The target is glutaredoxin from Erysipelothrix, a member of a family of small thiol-based redox proteins. The binder is a 125-residue nanobody. Structures and binding outcomes here all come from computer prediction, and none is measured.

Target sequence: MTKIMMLTQDNCPKCMALKNYLELGLRNKYAEHIEVVKREDDPERFKSIALEHGIMATPVLIGGGEVLVDTNPSKVNAFFEKII

Starting nanobody: EVQLVESGGGLVQPGGSLRLSCAASGVDVSTYSQGWFRQAPGKGREFVATHVRYKDSSRTNYADSVKGRFTISRDNAGNSVYLQMNSLRAEDTAVYYCLFLNIDDPDSTEFKSYWGQGTQVTVSS

Predicted complex (target, then binder):
């Protein structure tokens, strides 16, 4: 099963928007493919992943050898459809 | 003003060695985590080595393709980060970039990050 990492954190309006789109807009269609990496829950792992992928902001989706930084609904749909 | 200047690239024969440097100004190397990345012609950028700073420790990590051949290190007094590259192969040919990243501010969703402009490494007989 192909897995996508979602790097996220608290106090992040864009992170909340992405979460709401995945859960409510897409009705959890891709939930089984998503591994959530939350900054506050595992800061060492979060930092290691961010550095390894050159991540400069949250949220991001990482998978299929790609990084999606602009997580608007249209680009999120395209990202998952390409990879899954 | 933050500047990262990579140097030490060049042409080398297979099996040779090079040491890349990333000299920083405007930031303190000891308060950032660093990475070395590379990009070969027509390919995406890939991670090579990272030095991840944690609260009371640090860790290095390497791409599988370079483990045992490359070593990342730092010189705090010289405010620089290095990549020692030994046993070079043709597939190591790429532009190498350094990254400084600080994600310590818990309230920020945009991290303090800086990239250098790159230094060319060419491994050819």
């Amino acid at each position: 099963m192909t897995k996508i990492m979602m790097l996220t954190q608290d106090n992040c309006p864009k992170c909340m928007a992405l979460k709401n789109y995945l859960e409510l807009g897409l009705r959890n269609k891709y939930a089984e493919h998503i591994e959530v990496v939350k900054r506050e829950d595992d800061p060492e792992r979060f930092k290691s992943i961010a550095l390894e992928h050159g991540i400069m902001a949250t949220p991001v989706l990482i998978g299929g050898g790609e990084v999606l930084v602009d997580t608007n609904p249209s680009k999120v749909n395209a990202f998952f459809e390409k990879i899954i | 003003e933050v500047q990262l200047v990579e140097s030490g690239g060049g042409l080398v024969q297979p099996g040779g060695s090079l040491r890349l440097s990333c000299a920083a100004s405007g930031v303190d190397v000891s308060t950032y985590s660093q990475g070395w990345f590379r990009q070969a012609p027509g390919k995406g950028r890939e991670f090579v080595a990272t030095h991840v700073r944690y609260k009371d420790s640090s860790r290095t990590n390497y791409a599988d393709s370079v483990k045992g051949r490359f070593t990342i290190s730092r010189d705090n007094a010289g405010n620089s980060v290095y990549l020692q590259m030994n046993s070079l192969r043709a597939e190591d040919t790429a532009v190498y970039y350094c990254l400084f990243l600080n994600i310590d501010d818990p309230d920020s969703t945009e991290f303090k990050s800086y990239w250098g402009q790159g230094t060319q490494v060419t491994v050819s007989s």

The target's site combines helical residues Pro43, Glu44, Phe46, Lys47, Ser48 and Ala50 to Glu52 with loop residues Gln9 to Cys12, Arg39 and Gly54 to Thr58. Numbering runs sequentially along each chain, without an antibody scheme. Every mutation is in the nanobody, and each design is built on and compared with the best design so far, initially the starting nanobody.

## Design 1

Arg53 in CDR2 makes a backbone hydrogen bond to target Lys47. Phe111 in CDR3 nestles against target Phe46 and Ile55 to Thr58, pairing backbones with Met56. Are Arg53→Lys and Phe111→Arg predicted to hurt binding?

Result: Yes, severely, and no reliable complex emerges. Putting a charge in a largely nonpolar pocket is the likelier cause, though the mutations are not tested separately.

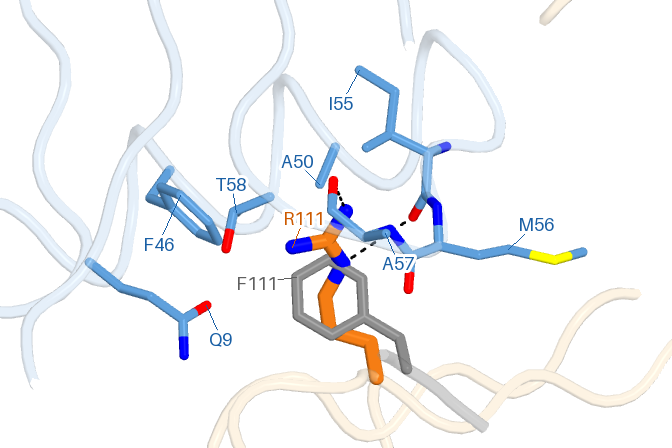
Phe111→Arg near target Phe46 and Ile55 to Thr58, with the old side chain gray, the new one orange and target residues blue. These views use one predicted model apiece and draw its polar contacts as dashes; some don't hold up in repeat predictions, and the text doesn't count them.

## Design 2

Tyr54 in CDR2 lies against target Glu44 and Lys47 and hydrogen-bonds to Glu44's backbone. Leu101 in CDR3 touches target Ala50 and Leu51. Do Tyr54→Arg and Leu101→Phe raise predicted binding?

Result: They lower it sharply, leaving the pose uncertain. Phenylalanine may be too bulky for leucine's place, and arginine may be repelled by Lys47.

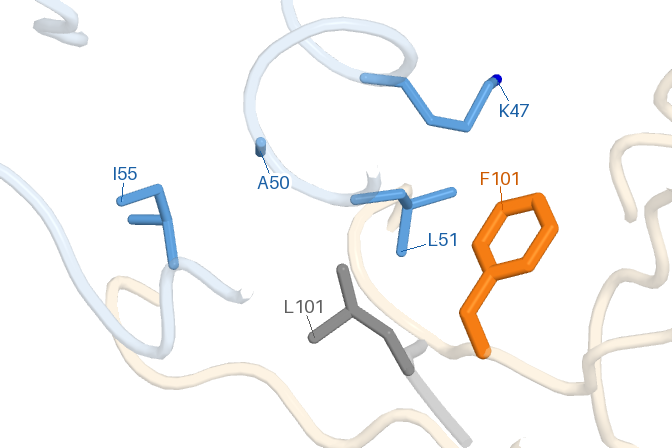
Leu101→Phe beside target Ala50 and Leu51.

## Design 3

In CDR3, Leu99 grazes target Leu51 and Gly54. Ile103 touches target Phe46 and Lys47, its backbone bonding to Arg39, while Asp104 forms a salt bridge with Lys47. With Leu99→Ala, Ile103→Val and Asp104→Thr, is affinity expected to rise or fall?

Result: Predicted affinity falls steeply, with no dependable pose. Threonine cannot form the salt bridge, and both smaller nonpolar side chains probably pack less well.

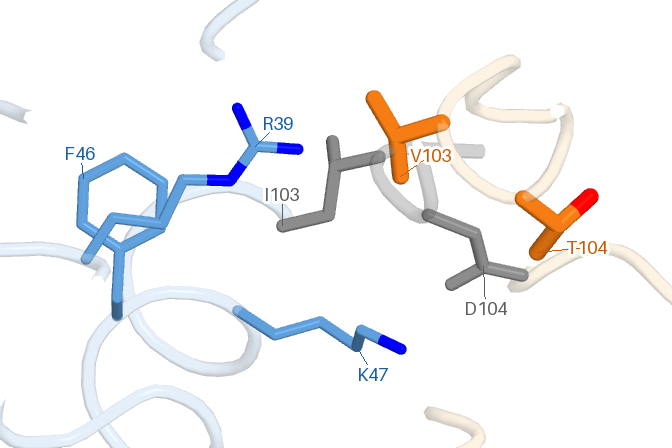
Ile103→Val and Asp104→Thr laid onto the earlier pose, near target Arg39, Phe46 and Lys47.

## Design 4

In CDR3, Asp107 brushes target Asn11 and Ser113 rests on target Met56. Which way do Asp107→Asn and Ser113→Pro move computed binding?

Result: Far downward, and the binder's placement is unresolved. Proline restricts the backbone and might distort the loop near Phe111.

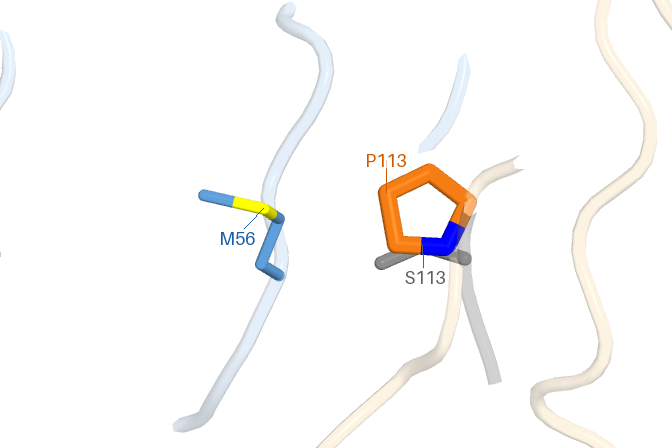
Ser113→Pro beside target Met56.

## Design 5

In CDR2, Thr50 touches target Leu51 and Arg59 has no lasting target contact. Phe111 occupies the pocket by target Phe46. Would Thr50→Val, Arg59→Ser and Phe111→Met be expected to harm binding?

Result: Yes, predicted binding suffers greatly, without a trustworthy pose. Methionine is nonpolar but may not substitute for a flat ring; the other mutations could also contribute.

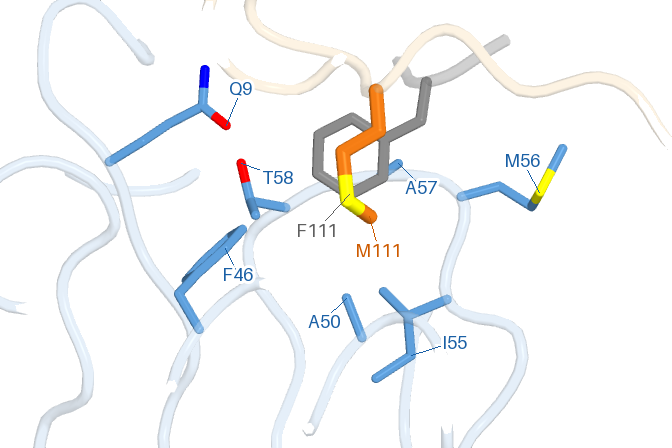
Phe111→Met near target Phe46 and Ile55 to Thr58.

## Design 6

Leu101 meets target Ala50 and Leu51, Asp105 in CDR3 bonds through its backbone to target Arg39, and Ser113 meets target Met56. Do Leu101→Thr, Asp105→Glu and Ser113→Asp strengthen modelled binding?

Result: They weaken it drastically, and no clear pose forms. A polar group at 101 and a charge at 113 probably suit their nonpolar partners poorly.

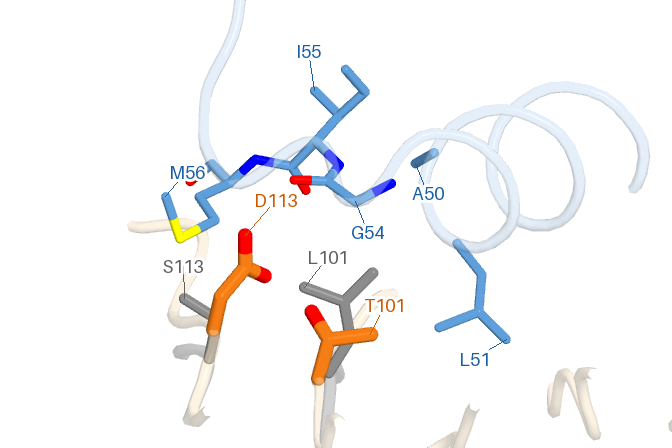
Leu101→Thr and Ser113→Asp laid onto the earlier pose, near target Ala50, Leu51 and Met56.

## Design 7

Gly35 in CDR1 only skims target Leu51, and Arg59 has no regular partner on the target. Do Gly35→Tyr and Arg59→Tyr gain or lose predicted affinity?

Result: They lose a great deal, and the complex is poorly defined. There may be no room for a ring where glycine has no side chain.

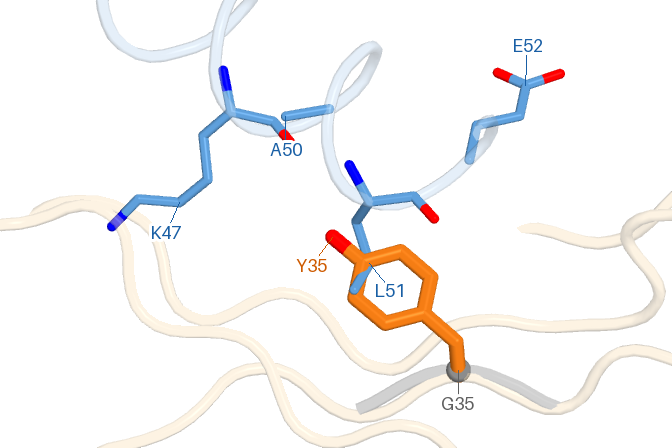
Gly35→Tyr laid onto the earlier pose, near target Leu51 and Glu52.

## Design 8

Ser33 in CDR1 and Leu101 both touch target Leu51, while Ile103 lies against target Phe46 and Lys47. In which direction do Ser33→Val, Leu101→Arg and Ile103→Asn shift predicted binding?

Result: Steeply down, with no convincing pose. Burying arginine against the nonpolar helix face is a plausible cost.

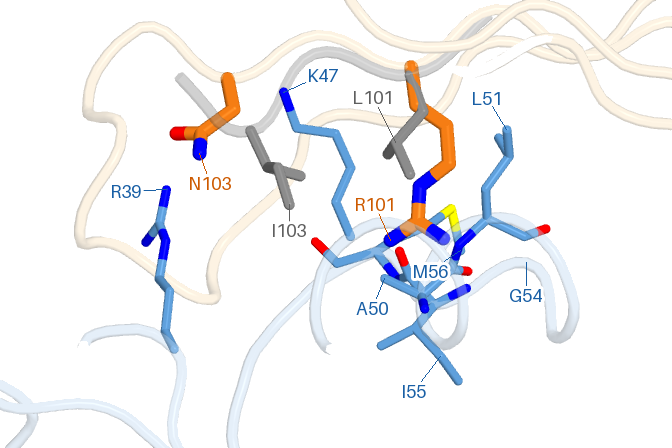
Leu101→Arg and Ile103→Asn laid onto the earlier pose, near target Lys47, Ala50 and Leu51.

## Design 9

Arg53 bonds to target Lys47, Tyr54 covers target Glu44, and Ser108 in CDR3 makes backbone hydrogen bonds to target Gln9 and Arg39. Are Arg53→Glu, Tyr54→Thr and Ser108→Tyr predicted to damage binding?

Result: Yes, heavily, and the pose is indeterminate. Threonine may be too short to cover Glu44, and tyrosine could disturb the loop's shape at 108.

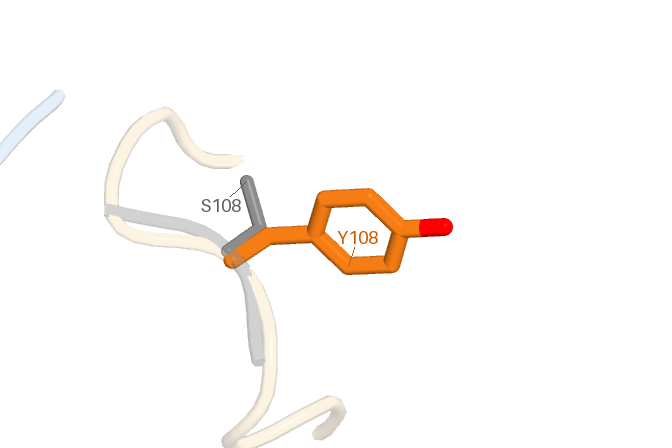
Ser108→Tyr, with no target residue close enough to draw.

## Design 10

Ser33 sits against target Leu51, and Glu110 in CDR3 lightly touches target Met56 and Ala57. Do Ser33→Met and Glu110→Tyr improve computed binding?

Result: No, it drops sharply, with no settled pose. Like valine earlier, methionine may crowd position 33, although neither is tested alone.

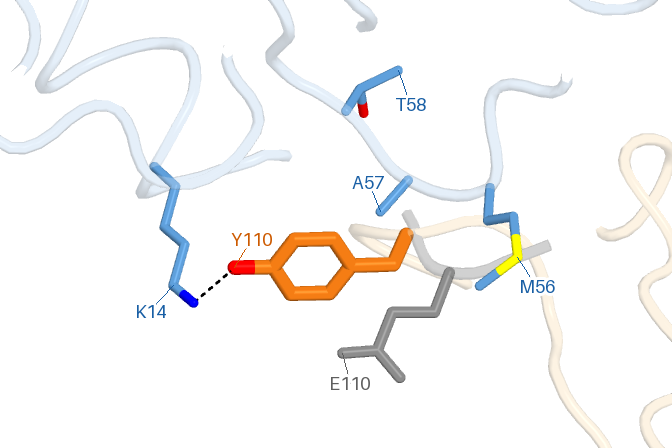
Glu110→Tyr near target Lys14, Met56, Ala57 and Thr58.

## Design 11

Tyr54 contacts target Glu44 and Lys47, Arg59 has no consistent contact, and Leu101 contacts target Ala50 and Leu51. Do Tyr54→Ser, Arg59→Pro and Leu101→Phe add to predicted affinity or reduce it?

Result: They reduce it greatly, giving no reliable complex. Phenylalanine at 101 is again suspect, but serine offers less packing surface and proline could disrupt the CDR2 strand.

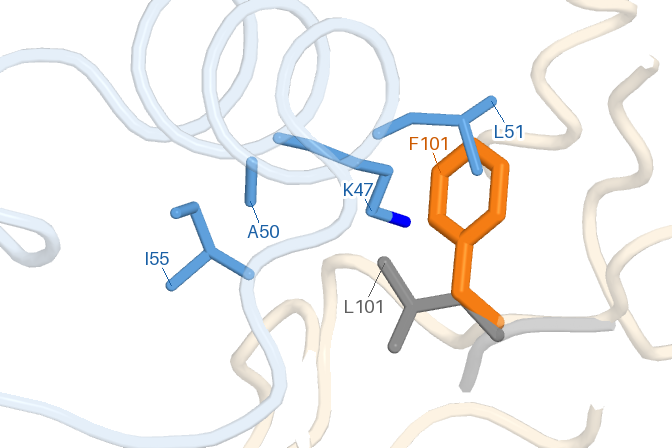
Leu101→Phe laid onto the earlier pose, beside target Ala50 and Leu51.

## Design 12

Arg53 bonds through its backbone to target Lys47, Asp107 grazes target Asn11, and Glu110 grazes target Met56 and Ala57. Where do Arg53→His, Asp107→Phe and Glu110→Asn take modelled binding?

Result: Far downward. His53 keeps the bond, Phe107 settles against Asn11 and Asn110 remains peripheral, while binder Ser33 loses target Leu51. These small contact changes do not explain so large a drop.

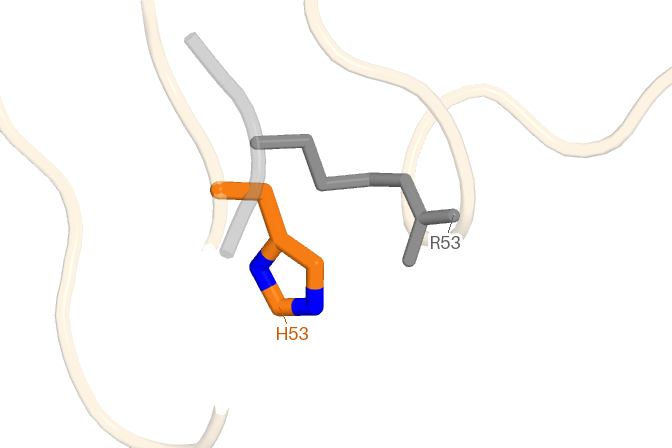
Arg53→His, with no target residue close enough to draw.

## Design 13

Leu101 and Ile103 lie along the target helix. Thr109 in CDR3 touches target Gln9 and Cys12 and pairs backbones with Thr58. Should Leu101→Thr, Ile103→Thr and Thr109→Ile be expected to hurt binding?

Result: Yes, predicted binding suffers badly, and the pose is unreliable. The threonines reduce nonpolar surface, and isoleucine may crowd the space beside Cys12.

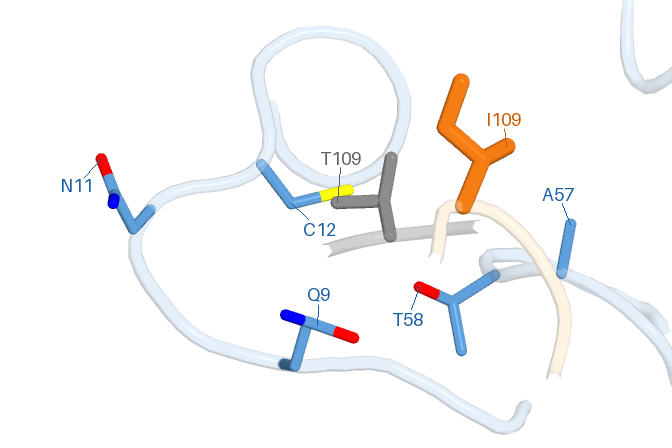
Thr109→Ile laid onto the earlier pose, near target Gln9, Cys12 and Thr58.

## Design 14

Tyr54 touches target Glu44 and Lys47, Ile103 touches target Phe46 and Lys47, and the backbones of Ile103 and Asp105 bond to target Arg39. Do Tyr54→Trp, Ile103→Thr and Asp105→Asn raise predicted binding?

Result: No, it is essentially flat, so the starting nanobody remains the best design so far. Trp54 packs and hydrogen-bonds with Glu44, Thr103 keeps Phe46, and both stop packing against Lys47. The Arg39 bonds at 103 and 105 survive, as backbone bonds can.

Elsewhere, binder Ser33 and Val52 lose target Leu51 and Ser108 loses Arg39, while binder Asn61, Pro106 and Trp115 reach target Glu52, Arg39 and Met56, respectively. Gains and losses may cancel. Threonine at 103 is tolerable here, shifting suspicion in design 13 toward positions 101 and 109.

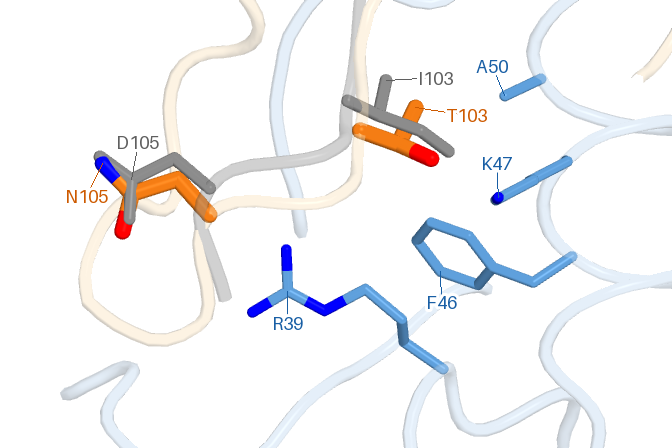
Ile103→Thr and Asp105→Asn near target Arg39, Phe46 and Lys47.

## Design 15

Val52 in CDR2 touches target Lys47, Ser48 and Leu51. Arg53 bonds to Lys47, and Thr109 sits against target Gln9 and Cys12. Do Val52→Leu, Arg53→Ile and Thr109→Ser gain or lose predicted affinity?

Result: They gain, and all three carry forward in the new best design so far. Leu52 and Ile53 retain the old contacts. Ser109 gives up Gln9 but keeps Cys12 and its backbone pairing with target Thr58. Binder Phe37 gains target His53 and Gly54, Tyr54 gains target Pro43, and Ser113 loses target Met56. Leucine may fill the helix face better, though no mutation can be credited alone.

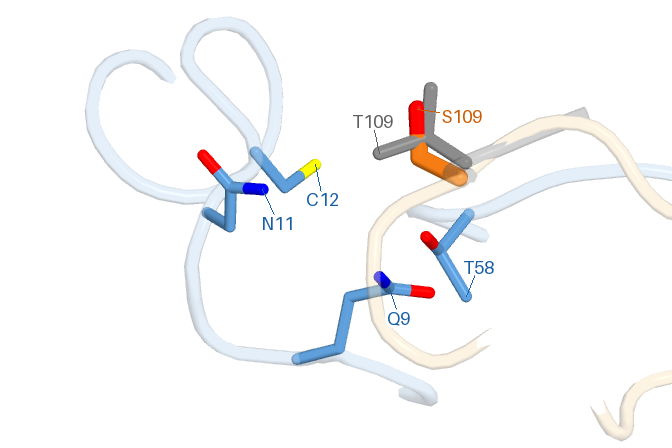
Thr109→Ser near target Gln9, Asn11, Cys12 and Thr58.

## Design 16

Leu52 now spans target Lys47, Ser48 and Leu51, Tyr54 covers target Pro43 and Glu44, and Asp107 brushes target Asn11. Which way do Leu52→Val, Tyr54→Leu and Asp107→Ser move computed binding?

Result: Downward, so design 15 stands. Val52 loses Leu51, Leu54 keeps only Glu44, and Ser107 has no lasting contact. Binder Phe37 loses target His53 and Gly54, although Leu99 gains Leu51. Thinner packing along the helix is a likely reason, consistent with leucine helping at 52.

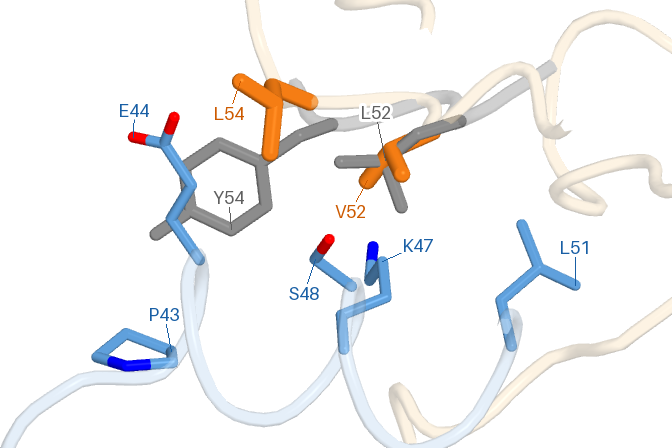
Leu52→Val and Tyr54→Leu near target Pro43, Glu44, Lys47, Ser48 and Leu51.

## Design 17

Tyr54 rests on target Pro43 and Glu44. Ile103 touches target Phe46 and Lys47 and bonds to Arg39. Are Tyr54→Met and Ile103→Met predicted to hurt binding?

Result: No, they help, and both join the best design so far. Met54 lies against Glu44 and Lys47, while Met103 trades Phe46 for Ala50 and keeps Lys47 and Arg39. Binder Ser109 and Ser113 regain target Gln9 and Met56, respectively; Ile53 loses its Lys47 bond and Leu101 loses Ala50. Flexible methionines may fit well around the hydrocarbon stem of Lys47.

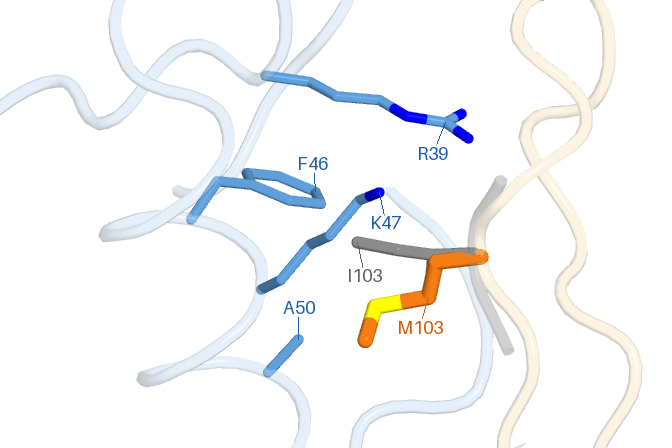
Ile103→Met near target Arg39, Phe46, Lys47 and Ala50.

## Design 18

Asp28 in CDR1 and Ser57 in CDR2 have no persistent target contacts, while Glu110 now rests on target Ala57. Do Asp28→Thr, Ser57→Gly and Glu110→Arg raise modelled binding?

Result: They do, and all three enter the best design so far. Thr28 and Gly57 still lack steady contacts, and Arg110 only brushes target Met56 and Ala57. Binder Met103 loses target Ala50, and Trp115 loses target Gly54. The contacts do not explain the gain; altered charge or loop flexibility might.

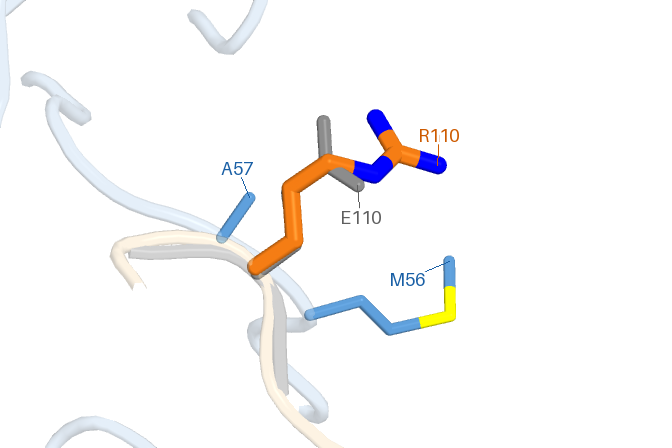
Glu110→Arg beside target Met56 and Ala57.

## Design 19

Leu99 grazes target Leu51 and Gly54. Phe111 packs against target Phe46, Ile55, Met56 and Ala57, pairing backbones with Met56. Do Leu99→Val and Phe111→Tyr gain or lose predicted affinity?

Result: They lose heavily, and neither is kept. Val99 has no stable contact, and Tyr111 loses Ile55 while keeping the rest. Binder Ser33, Phe37 and Pro106 lose target Leu51, Glu52 and Arg39, respectively, though Trp115 gains Met56. The added hydroxyl may fit the nonpolar pocket poorly, but shortening Leu99 could also matter.

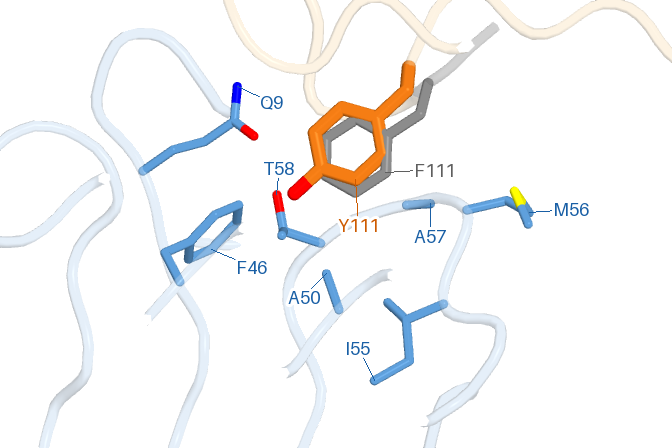
Phe111→Tyr near target Phe46, Ile55, Met56 and Ala57.

## What the predictions favor

Design 18 is the best overall, with a confidently modelled interface and far better predicted binding than the start. It carries Asp28→Thr, Val52→Leu, Arg53→Ile, Tyr54→Met, Ser57→Gly, Ile103→Met, Thr109→Ser and Glu110→Arg.

Final nanobody: EVQLVESGGGLVQPGGSLRLSCAASGVTVSTYSQGWFRQAPGKGREFVATHLIMKDGSRTNYADSVKGRFTISRDNAGNSVYLQMNSLRAEDTAVYYCLFLNMDDPDSSRFKSYWGQGTQVTVSS

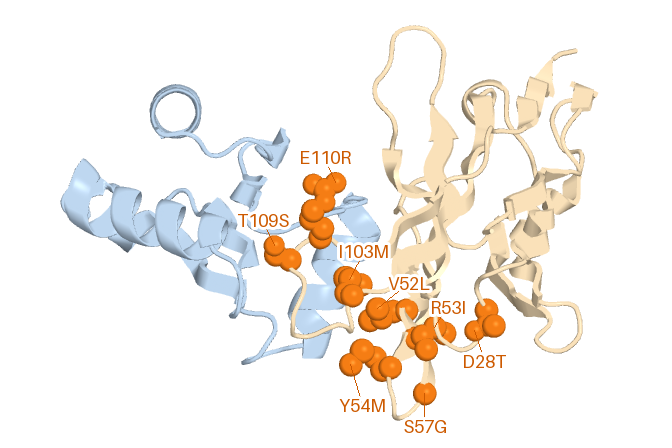
The whole final complex, with the target pale blue, the binder pale orange and side chains that differ from the start as orange spheres.

Because mutations always come in groups, preferences at single positions are inferences. Along the target helix, the predictions favor medium-sized nonpolar side chains: binder Leu52 and Leu101 against Leu51, Met54 against Glu44, and Met103 against Lys47. Small Ser33 and Thr50 also meet Leu51, and framework Phe37 and Phe47 cover target Glu52. Binder Phe111 fills the pocket formed by target Phe46 and Ile55 to Ala57.

Polar contacts frame this packing. Binder Asp104 forms a salt bridge with target Lys47, Arg59 forms one with target Glu44 in the final model, and Asn61 hydrogen-bonds to target Glu52. CDR3's backbone bonds to target Gln9, Asn11, Arg39, Met56 and Thr58, so the loop's shape appears worth preserving, with a small residue at 109.

The predictions disfavor designs that replace binder Leu101 or Phe111, shorten Leu99, enlarge Ser33 or Gly35, remove the charged partner at 59 or 104, or put proline or aspartate at 113.